# Side chains at the interface of a minibinder and gp17

The surface covered by this binder on tail completion protein gp17, from Wohlfahrtiimonas chitiniclastica, ran from an N-terminal helix across a short strand and the loops on either side of it. It offered aromatic and aliphatic side chains mixed with polar and charged groups. The binder was a helical miniprotein of 83 residues that met this surface with its first and third helices.

Target sequence: MNQLIFNLFYQDDELKKLLTHKGMPQIFSGGLAPLDGALPYVTWQIISKVPTQTMGNQTKNNRSRIQFDIYSSDERQALQIQKLFNQRLERIGYVLRSAGPMREPETKHYRISQDVSFITGDLYE

Starting binder sequence: SKKEERDLNEFLQGAKNFFAEYMKDFKKRHPGMDYSKLEEFKRELDELIKRLKEKFKKGMTIPQAFEEQEELLTRFLRYLRSQ

Structure prediction before any mutation:
């Protein structure tokens, strides 16, 4: 999962430009991003992971539900990051729901939260 | 490739800077503590960087290298939060 999510970022030159700060990719696994960290950044966490059965009782895939949170000081930048991630996400999964951009009252940063479903593993039907 | 090697070196230097900034901020907020655990994390990072550069020459991909770095980063951040 970590490699899959990183690859969505790494294979897009515009995402790399937006989400790299002094060489450090601003993509963090669940709940660990520092509150005073550089903006923008993205966090992700696995909500559920369920093996899927294919015809013939062979488990070849996992369905993972992942929550992405996008943080930016700029509303348009948050929407741009969401759009770029979703364009690549839709090749291997789909967005289940999205909320925001919502302005956090204490920090005044914009946050987009979305749940995404991935199917990983065998690409045969 | 030469481009991927430059990307790896940039990410690894970014991780070094990240650790240094968080250690500096932690020491500022917690003066007089025993910092031996932080120095241990720094040594682990230096060793990880050497290992990742060698593994990359042997075919490790950039996403694989990032995954190993994230495992150490996660332990470091958990330690900082627990204090």
């Amino acid at each position: 999962m970590n490699q899959l999510i990183f690859n969505l970022f790494y294979q897009d030159d515009e995402l790399k430009k937006l989400l790299t700060h002094k060489g450090m990719p601003q993509i963090f696994s669940g709940g660990l991003a520092p509150l005073d960290g550089a903006l923008p950044y993205v966090t992700w966490q696995i909500i559920s992971k369920v093996p899927t059965q294919t015809m013939g009782n062979q488990t070849k895939n996992n369905r993972s539900r992942i929550q992405f949170d996008i943080y930016s000081s700029d509303e348009r930048q948050a929407l741009q990051i969401q759009k770029l991630f979703n364009q690549r996400l839709e090749r291997i999964g789909y967005v289940l729901r999205s909320a925001g951009p919502m302005r956090e009252p204490e920090t005044k940063h914009y946050r987009i939260s979305q749940d995404v479903s991935f199917i990983t593993g065998d690409l045969y039907e | 490739s030469k481009k991927e090697e430059r990307d790896l070196n940039e990410f690894l230097q970014g991780a070094k800077n990240f650790f240094a900034e968080y250690m500096k901020d932690f020491k500022k907020r917690h003066p007089g503590m025993d910092y031996s655990k932080l120095e241990e994390f720094k040594r682990e990072l230096d060793e990880l960087i050497k290992r990742l550069k060698e593994k990359f020459k042997k075919g490790m991909t950039i996403p694989q290298a990032f995954e190993e770095q994230e495992e150490l980063l996660t332990r470091f951040l958990r330690y900082l939060r627990s204090q």

All structures and binding effects described here were computed by a prediction model, and none was measured in the lab. Each round made mutations in the working design, meaning the best-ranked binder up to that point, and compared the variant with it.

## Round 1: F11R and I62M

The F11R/I62M variant was predicted to be a far weaker binder than the starting design. Binder F11, in helix 1, had rested against target F6, Y10 and P25, while binder I62 reached the same aromatic rings from helix 3. The variant could not be placed reliably on the target, so its contacts were unknown. A charged arginine plausibly suited this hydrophobic patch poorly, but methionine may have contributed too. Neither mutation was kept.

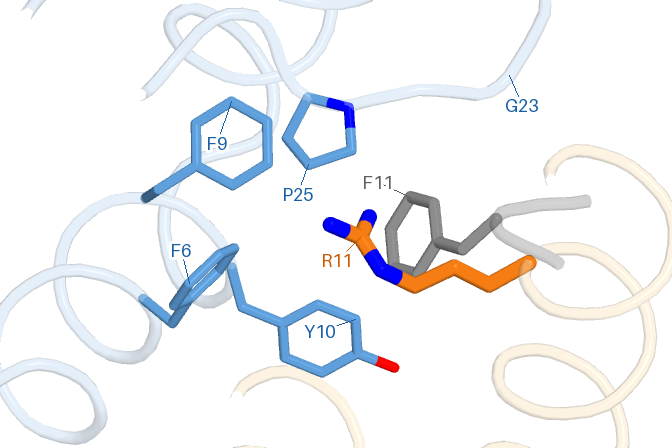
Binder F11R beside target F6, F9, Y10 and P25, with the old side chain in gray, the new one in orange and target residues in blue. Throughout, dashed lines are the polar contacts of just the one model drawn; the text goes by what most predictions agree on, which may be fewer bonds.

## Round 2: G14V and L73I

The G14V/L73I mutant was expected to bind far less avidly than the working design. Binder G14, in helix 1, had only grazed the target loop from K22 to M24, and binder L73, in helix 3, had leaned on target M24 and F28. No dependable bound structure emerged for the variant. Valine may have crowded the loop where glycine left room, and isoleucine branches closer to the backbone than leucine, so either shape change could have been responsible.

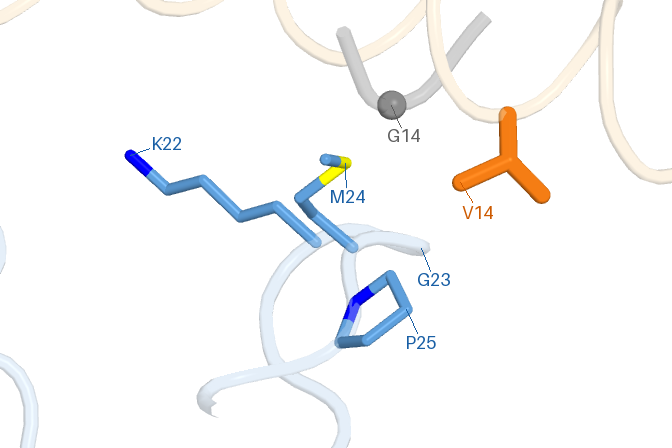
Binder G14V beside target K22, G23, M24 and P25.

## Round 3: P63T and F66M

The P63T/F66M change hurt predicted binding severely. Both positions lay in binder helix 3, where P63 had fitted against target Q3, F6 and N7, and F66 had met target N2, F6 and P25. The model found no convincing arrangement for the new complex. Losing rigid rings around target F6 was a plausible cause, although the effects of the mutations could not be separated.

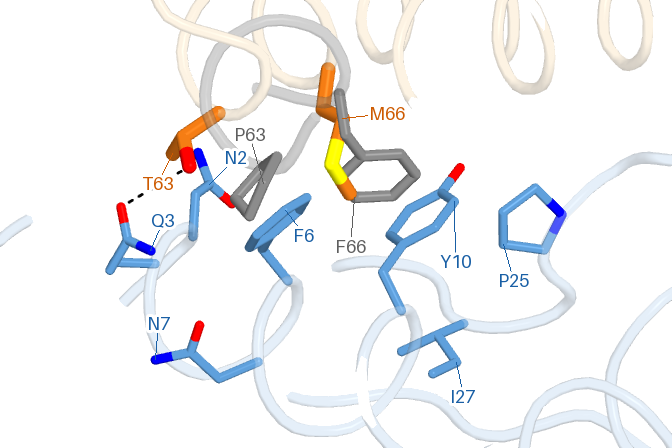
Binder P63T and F66M with target N2, Q3, F6, N7 and P25.

## Round 4: I62S

The complex between gp17 and the I62S variant was predicted to be far less tight than that of the working design. Binder I62 had covered target F6 and Y10, and with serine there the binder's placement became uncertain. Since this mutation came alone, the loss could be assigned to position 62. A small, polar side chain probably could not replace the hydrocarbon surface that isoleucine presented to those rings.

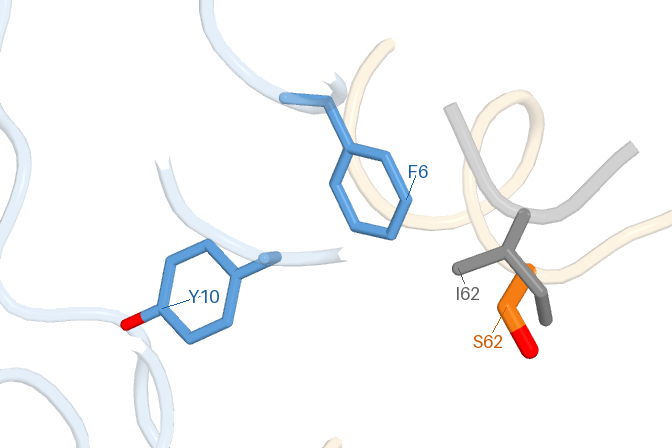
Binder I62S next to target F6 and Y10.

## Round 5: E21W and F66N

With E21W and F66N, the binder gripped the target worse in the prediction. In helix 1, binder E21 had formed a salt bridge with target K22, whereas tryptophan merely lay against that lysine. Binder N66 still touched target F6 but lacked the phenylalanine's reach to target N2 and P25. Elsewhere, binder D7 lost its hydrogen bond and packing with target Y10, while binder L80 picked up target L35. The missing charge pair, the smaller side chain at 66, or both could have explained the decline.

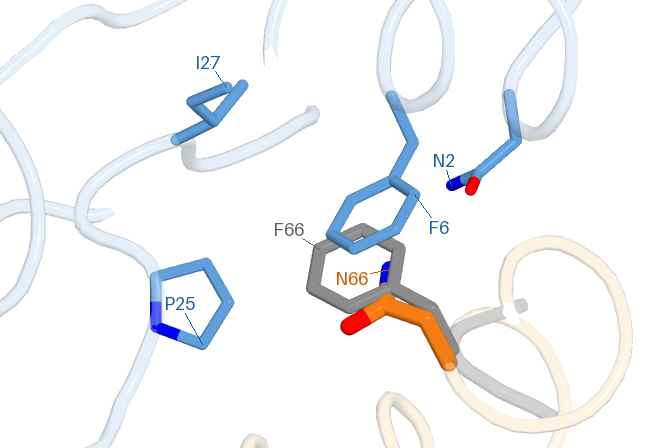
Binder F66N with target N2, F6, P25 and I27.

## Round 6: N17Q and P63H

The N17Q/P63H variant was computed to be a weaker binder than the working design. Binder Q17, in helix 1, made fuller contact with target K22 than asparagine had. Binder H63 hydrogen-bonded to target Q3 and the backbone of target M1 and stayed against target F6, but gave up proline's contact with target N7. Binder D7 gained a salt bridge to target K16, yet binder F11 left target F6, and binder F66 and E67 left target N2. The added polar contacts apparently did not make up for the disturbed packing, and the start remained the working design.

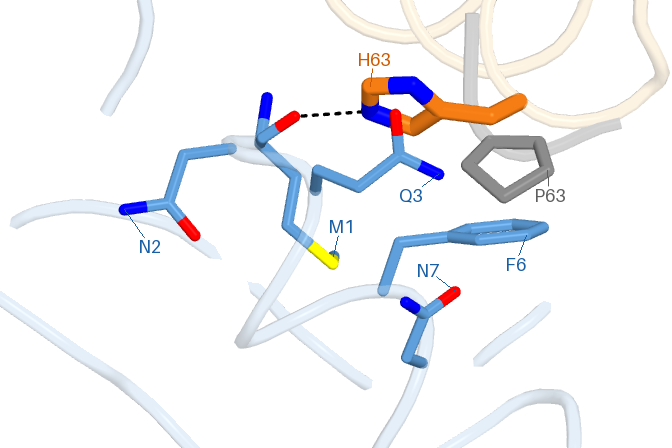
Binder P63H among target M1, N2, Q3, F6 and N7.

## Round 7: E70Q

The E70Q mutant was expected to bind more avidly than the working design. Binder E70, in helix 3, had made only glancing contact with target N2, I27 and S29. Glutamine hydrogen-bonded to the backbone of target I27 and S29 and to the S29 side chain, although binder F66 lost touch with target N2.

The likely reason was that glutamine's amide can both donate and accept hydrogen bonds. A charged glutamate has nearly the same shape but can only accept, so it has nothing to offer a strand's backbone carbonyls. E70Q was carried forward.

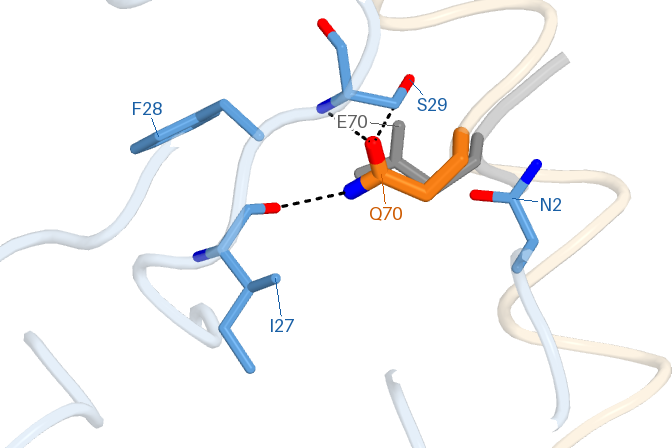
Binder E70Q with target N2, I27, F28 and S29.

## Round 8: Y22W

The Y22W change hurt modelled binding. Binder Y22, in helix 1, had sat against target P34, and tryptophan settled on target L35 instead. Binder F18 gained target L35 and D36 while losing target F28, binder L73 lost target M24, and binder R81 lost its hydrogen bond to the backbone of target A33. The larger ring seemed to gain loop contacts at the expense of the central packing, and it was not kept.

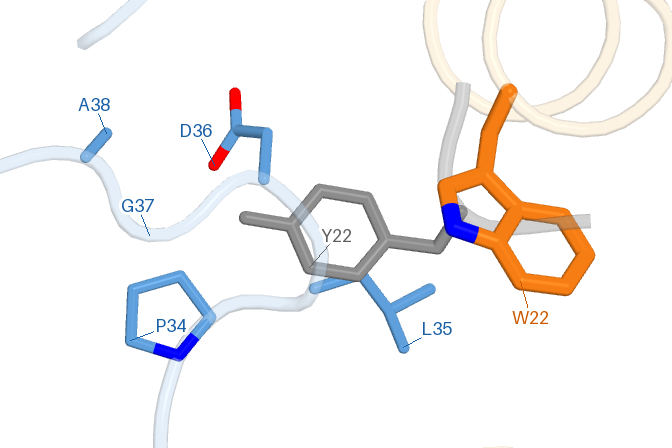
Binder Y22W beside target P34, L35 and D36.

## Round 9: A15G

The A15G complex was predicted to hold together less tightly than that of the working design. Alanine and glycine at this helix 1 position both just brushed target M24, and farther away binder L77 lost contact with target F28. The local contacts did not explain the result. Glycine's flexibility tends to destabilize helices, which was one possible cause.

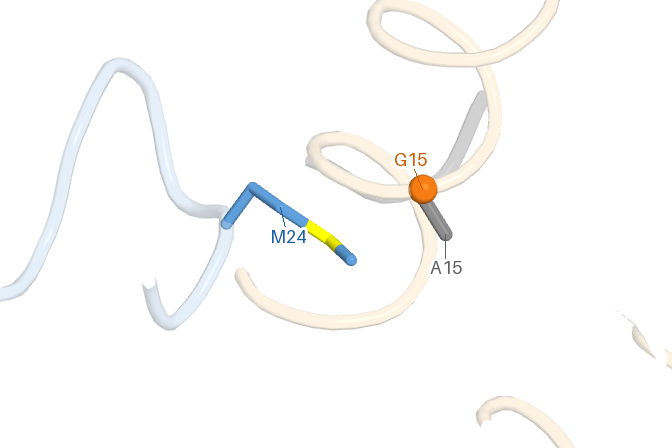
Binder A15G near target M24.

## Round 10: D25I

With D25I, the binder's predicted grip was about the same. Neither aspartate nor isoleucine at this helix 1 position made a lasting contact with the target, which probably explained the tolerance. Binder R29 gained a salt bridge with target D36, while binder E10 came away from target G23. The working design kept its aspartate.

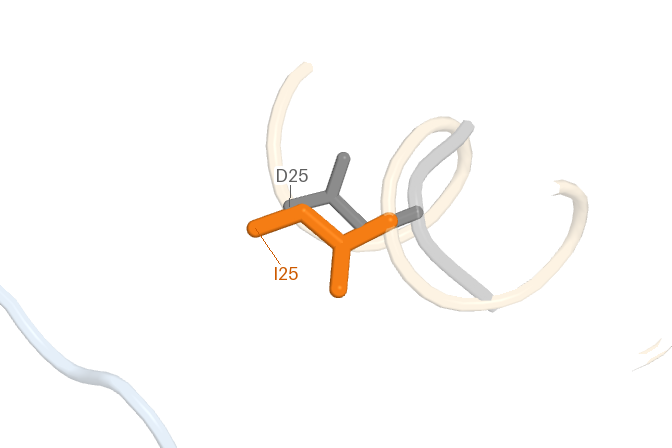
Binder D25I, with no target residue near enough to be drawn.

## Round 11: R81I

The R81I variant was essentially no different from the working design in computed binding. Binder R81, near the end of helix 3, had hydrogen-bonded to the backbone of target A33. Isoleucine only skimmed target L32, and binder L77 lost target F28. A hydrogen bond at the rim of an interface competes with water, so this one may have been worth little. The mutation was not carried forward.

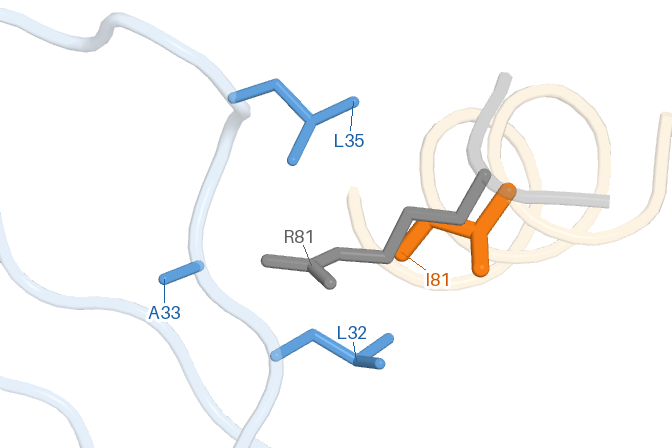
Binder R81I with target L32, A33 and L35.

## Round 12: Q70W

The Q70W mutant was expected to bind less avidly than the working design. Tryptophan spread over target I27, F28 and S29 but made none of glutamine's hydrogen bonds to that strand. Binder L73 also lost target F28 and binder T74 lost its hydrogen bond to target S29, although binder R81 gained one to the backbone of target G31. Together with round 7, this suggested that position 70 benefited more from a well-placed amide than from charge or bulk. Glutamine stayed.

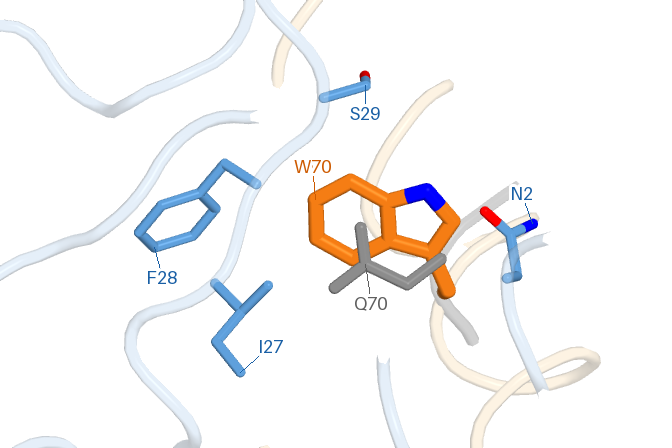
Binder Q70W with target N2, I27, F28 and S29.

## Round 13: F11L and Y22Q

The F11L/Y22Q change helped predicted binding. In the working design, binder F11 had packed only against target P25, and leucine preserved that contact. Binder Q22 kept tyrosine's contact with target P34, added target L35 and hydrogen-bonded to its backbone. Binder F26 and R29 also closed onto target L35, although binder D25 came near the like-charged target D36 and binder L77 lost target F28.

A slim amide may have let helix 1 engage this loop better than either aromatic ring did, but leucine could also have contributed. Both mutations joined E70Q in the working design.

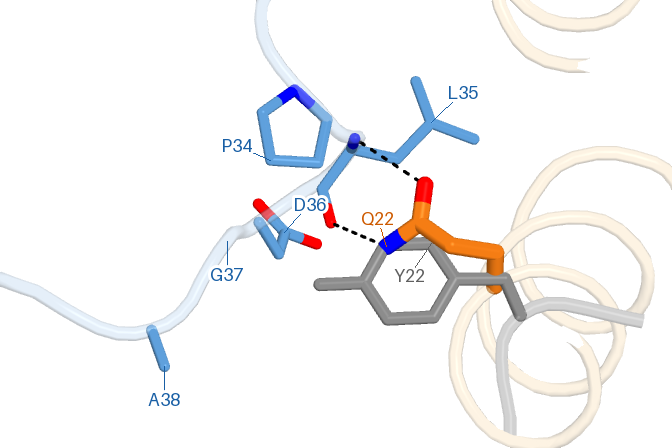
Binder Y22Q beside target P34, L35 and D36.

## Round 14: L11S and L73Y

The L11S/L73Y complex was modelled as less tightly bound than that of the working design. Binder S11 scarcely reached target G23 and P25, where leucine had rested on the proline. Binder Y73 retained target M24 but lost target F28. Binder P63 and F66 gained contacts on the target's N-terminal helix, while binder E10, N17 and R29 lost theirs with target G23, K22 and L35, respectively. Poorer hydrophobic fit at either mutated site may have loosened helix 1, and both leucines were retained.

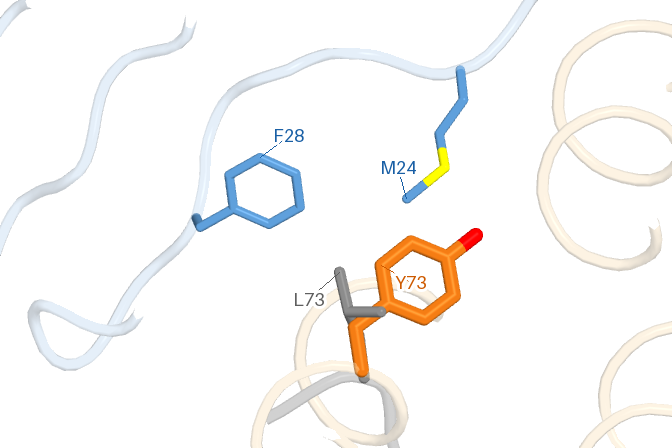
Binder L73Y next to target M24 and F28.

## Round 15: E67N

With E67N, the binder was predicted to grip about as well as before. Binder E67, in helix 3, had touched target N2 and Q3 and hydrogen-bonded to Q3. Asparagine touched the same residues and bonded to target N2 instead. One polar arrangement apparently stood in for the other, and the working design was left unchanged.

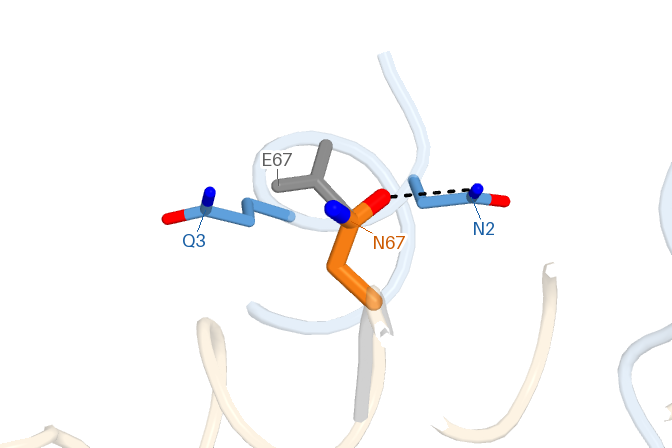
Binder E67N beside target N2 and Q3.

## Round 16: F18V and D25S

The F18V/D25S variant was about equal to the working design in predicted binding. Binder F18, in helix 1, had spanned target M24, F28 and P34, and valine kept all but F28. Serine at binder position 25 removed the negative charge near target D36 and made no steady contact itself. Binder Q22 and F26 lost packing with target L35, and binder R29 lost its salt bridge to target D36, while binder L77 and R81 gained target A33 and L32, respectively. Gains and losses may have cancelled, and neither mutation was kept.

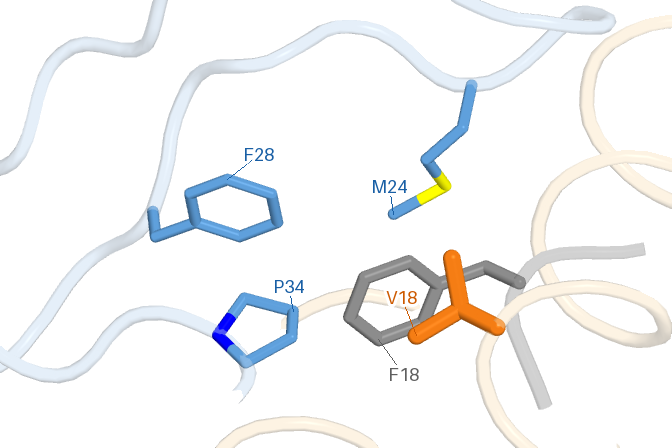
Binder F18V with target M24, F28 and P34.

## The best-ranked design

The best design was the round 13 variant, carrying F11L, Y22Q and E70Q. Its predicted binding was far better than that of the start, and its interface was modelled with confidence.

Final binder sequence: SKKEERDLNELLQGAKNFFAEQMKDFKKRHPGMDYSKLEEFKRELDELIKRLKEKFKKGMTIPQAFEEQQELLTRFLRYLRSQ

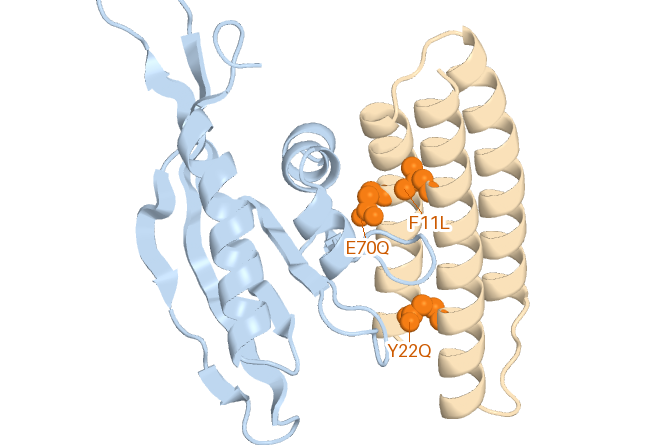
The whole final complex, with gp17 in pale blue, the binder in pale orange and the side chains of F11L, Y22Q and E70Q as orange spheres.

## What gp17 wanted from a binder

The predictions favored hydrophobic cover over target F6, Y10 and P25, supplied by binder I62, P63, F66 and L11. The evidence was cleanest for I62, since the others were changed only in pairs. Binder L73 and F18 extended this cover to target M24 and F28, although valine at 18 was tolerated alongside D25S.

They also favored amides that reached the target's backbone. Glutamine at binder position 70, facing the strand, outranked both glutamate and tryptophan. Glutamine at binder position 22, facing target P34 and L35, was favored in combination with F11L. Binder positions 25, 67 and 81 accepted the replacements tried with little predicted effect.

The binder changes to avoid, on these predictions, were serine at 62, tryptophan at 22 or 70, and glycine at 15. The paired mutations argued more tentatively against charged or small polar residues at 11, added bulk at 14, and replacing binder E21, P63, F66 or L73. Overall, the model favored hydrogen bonds to the target's backbone that left the main hydrophobic packing in place.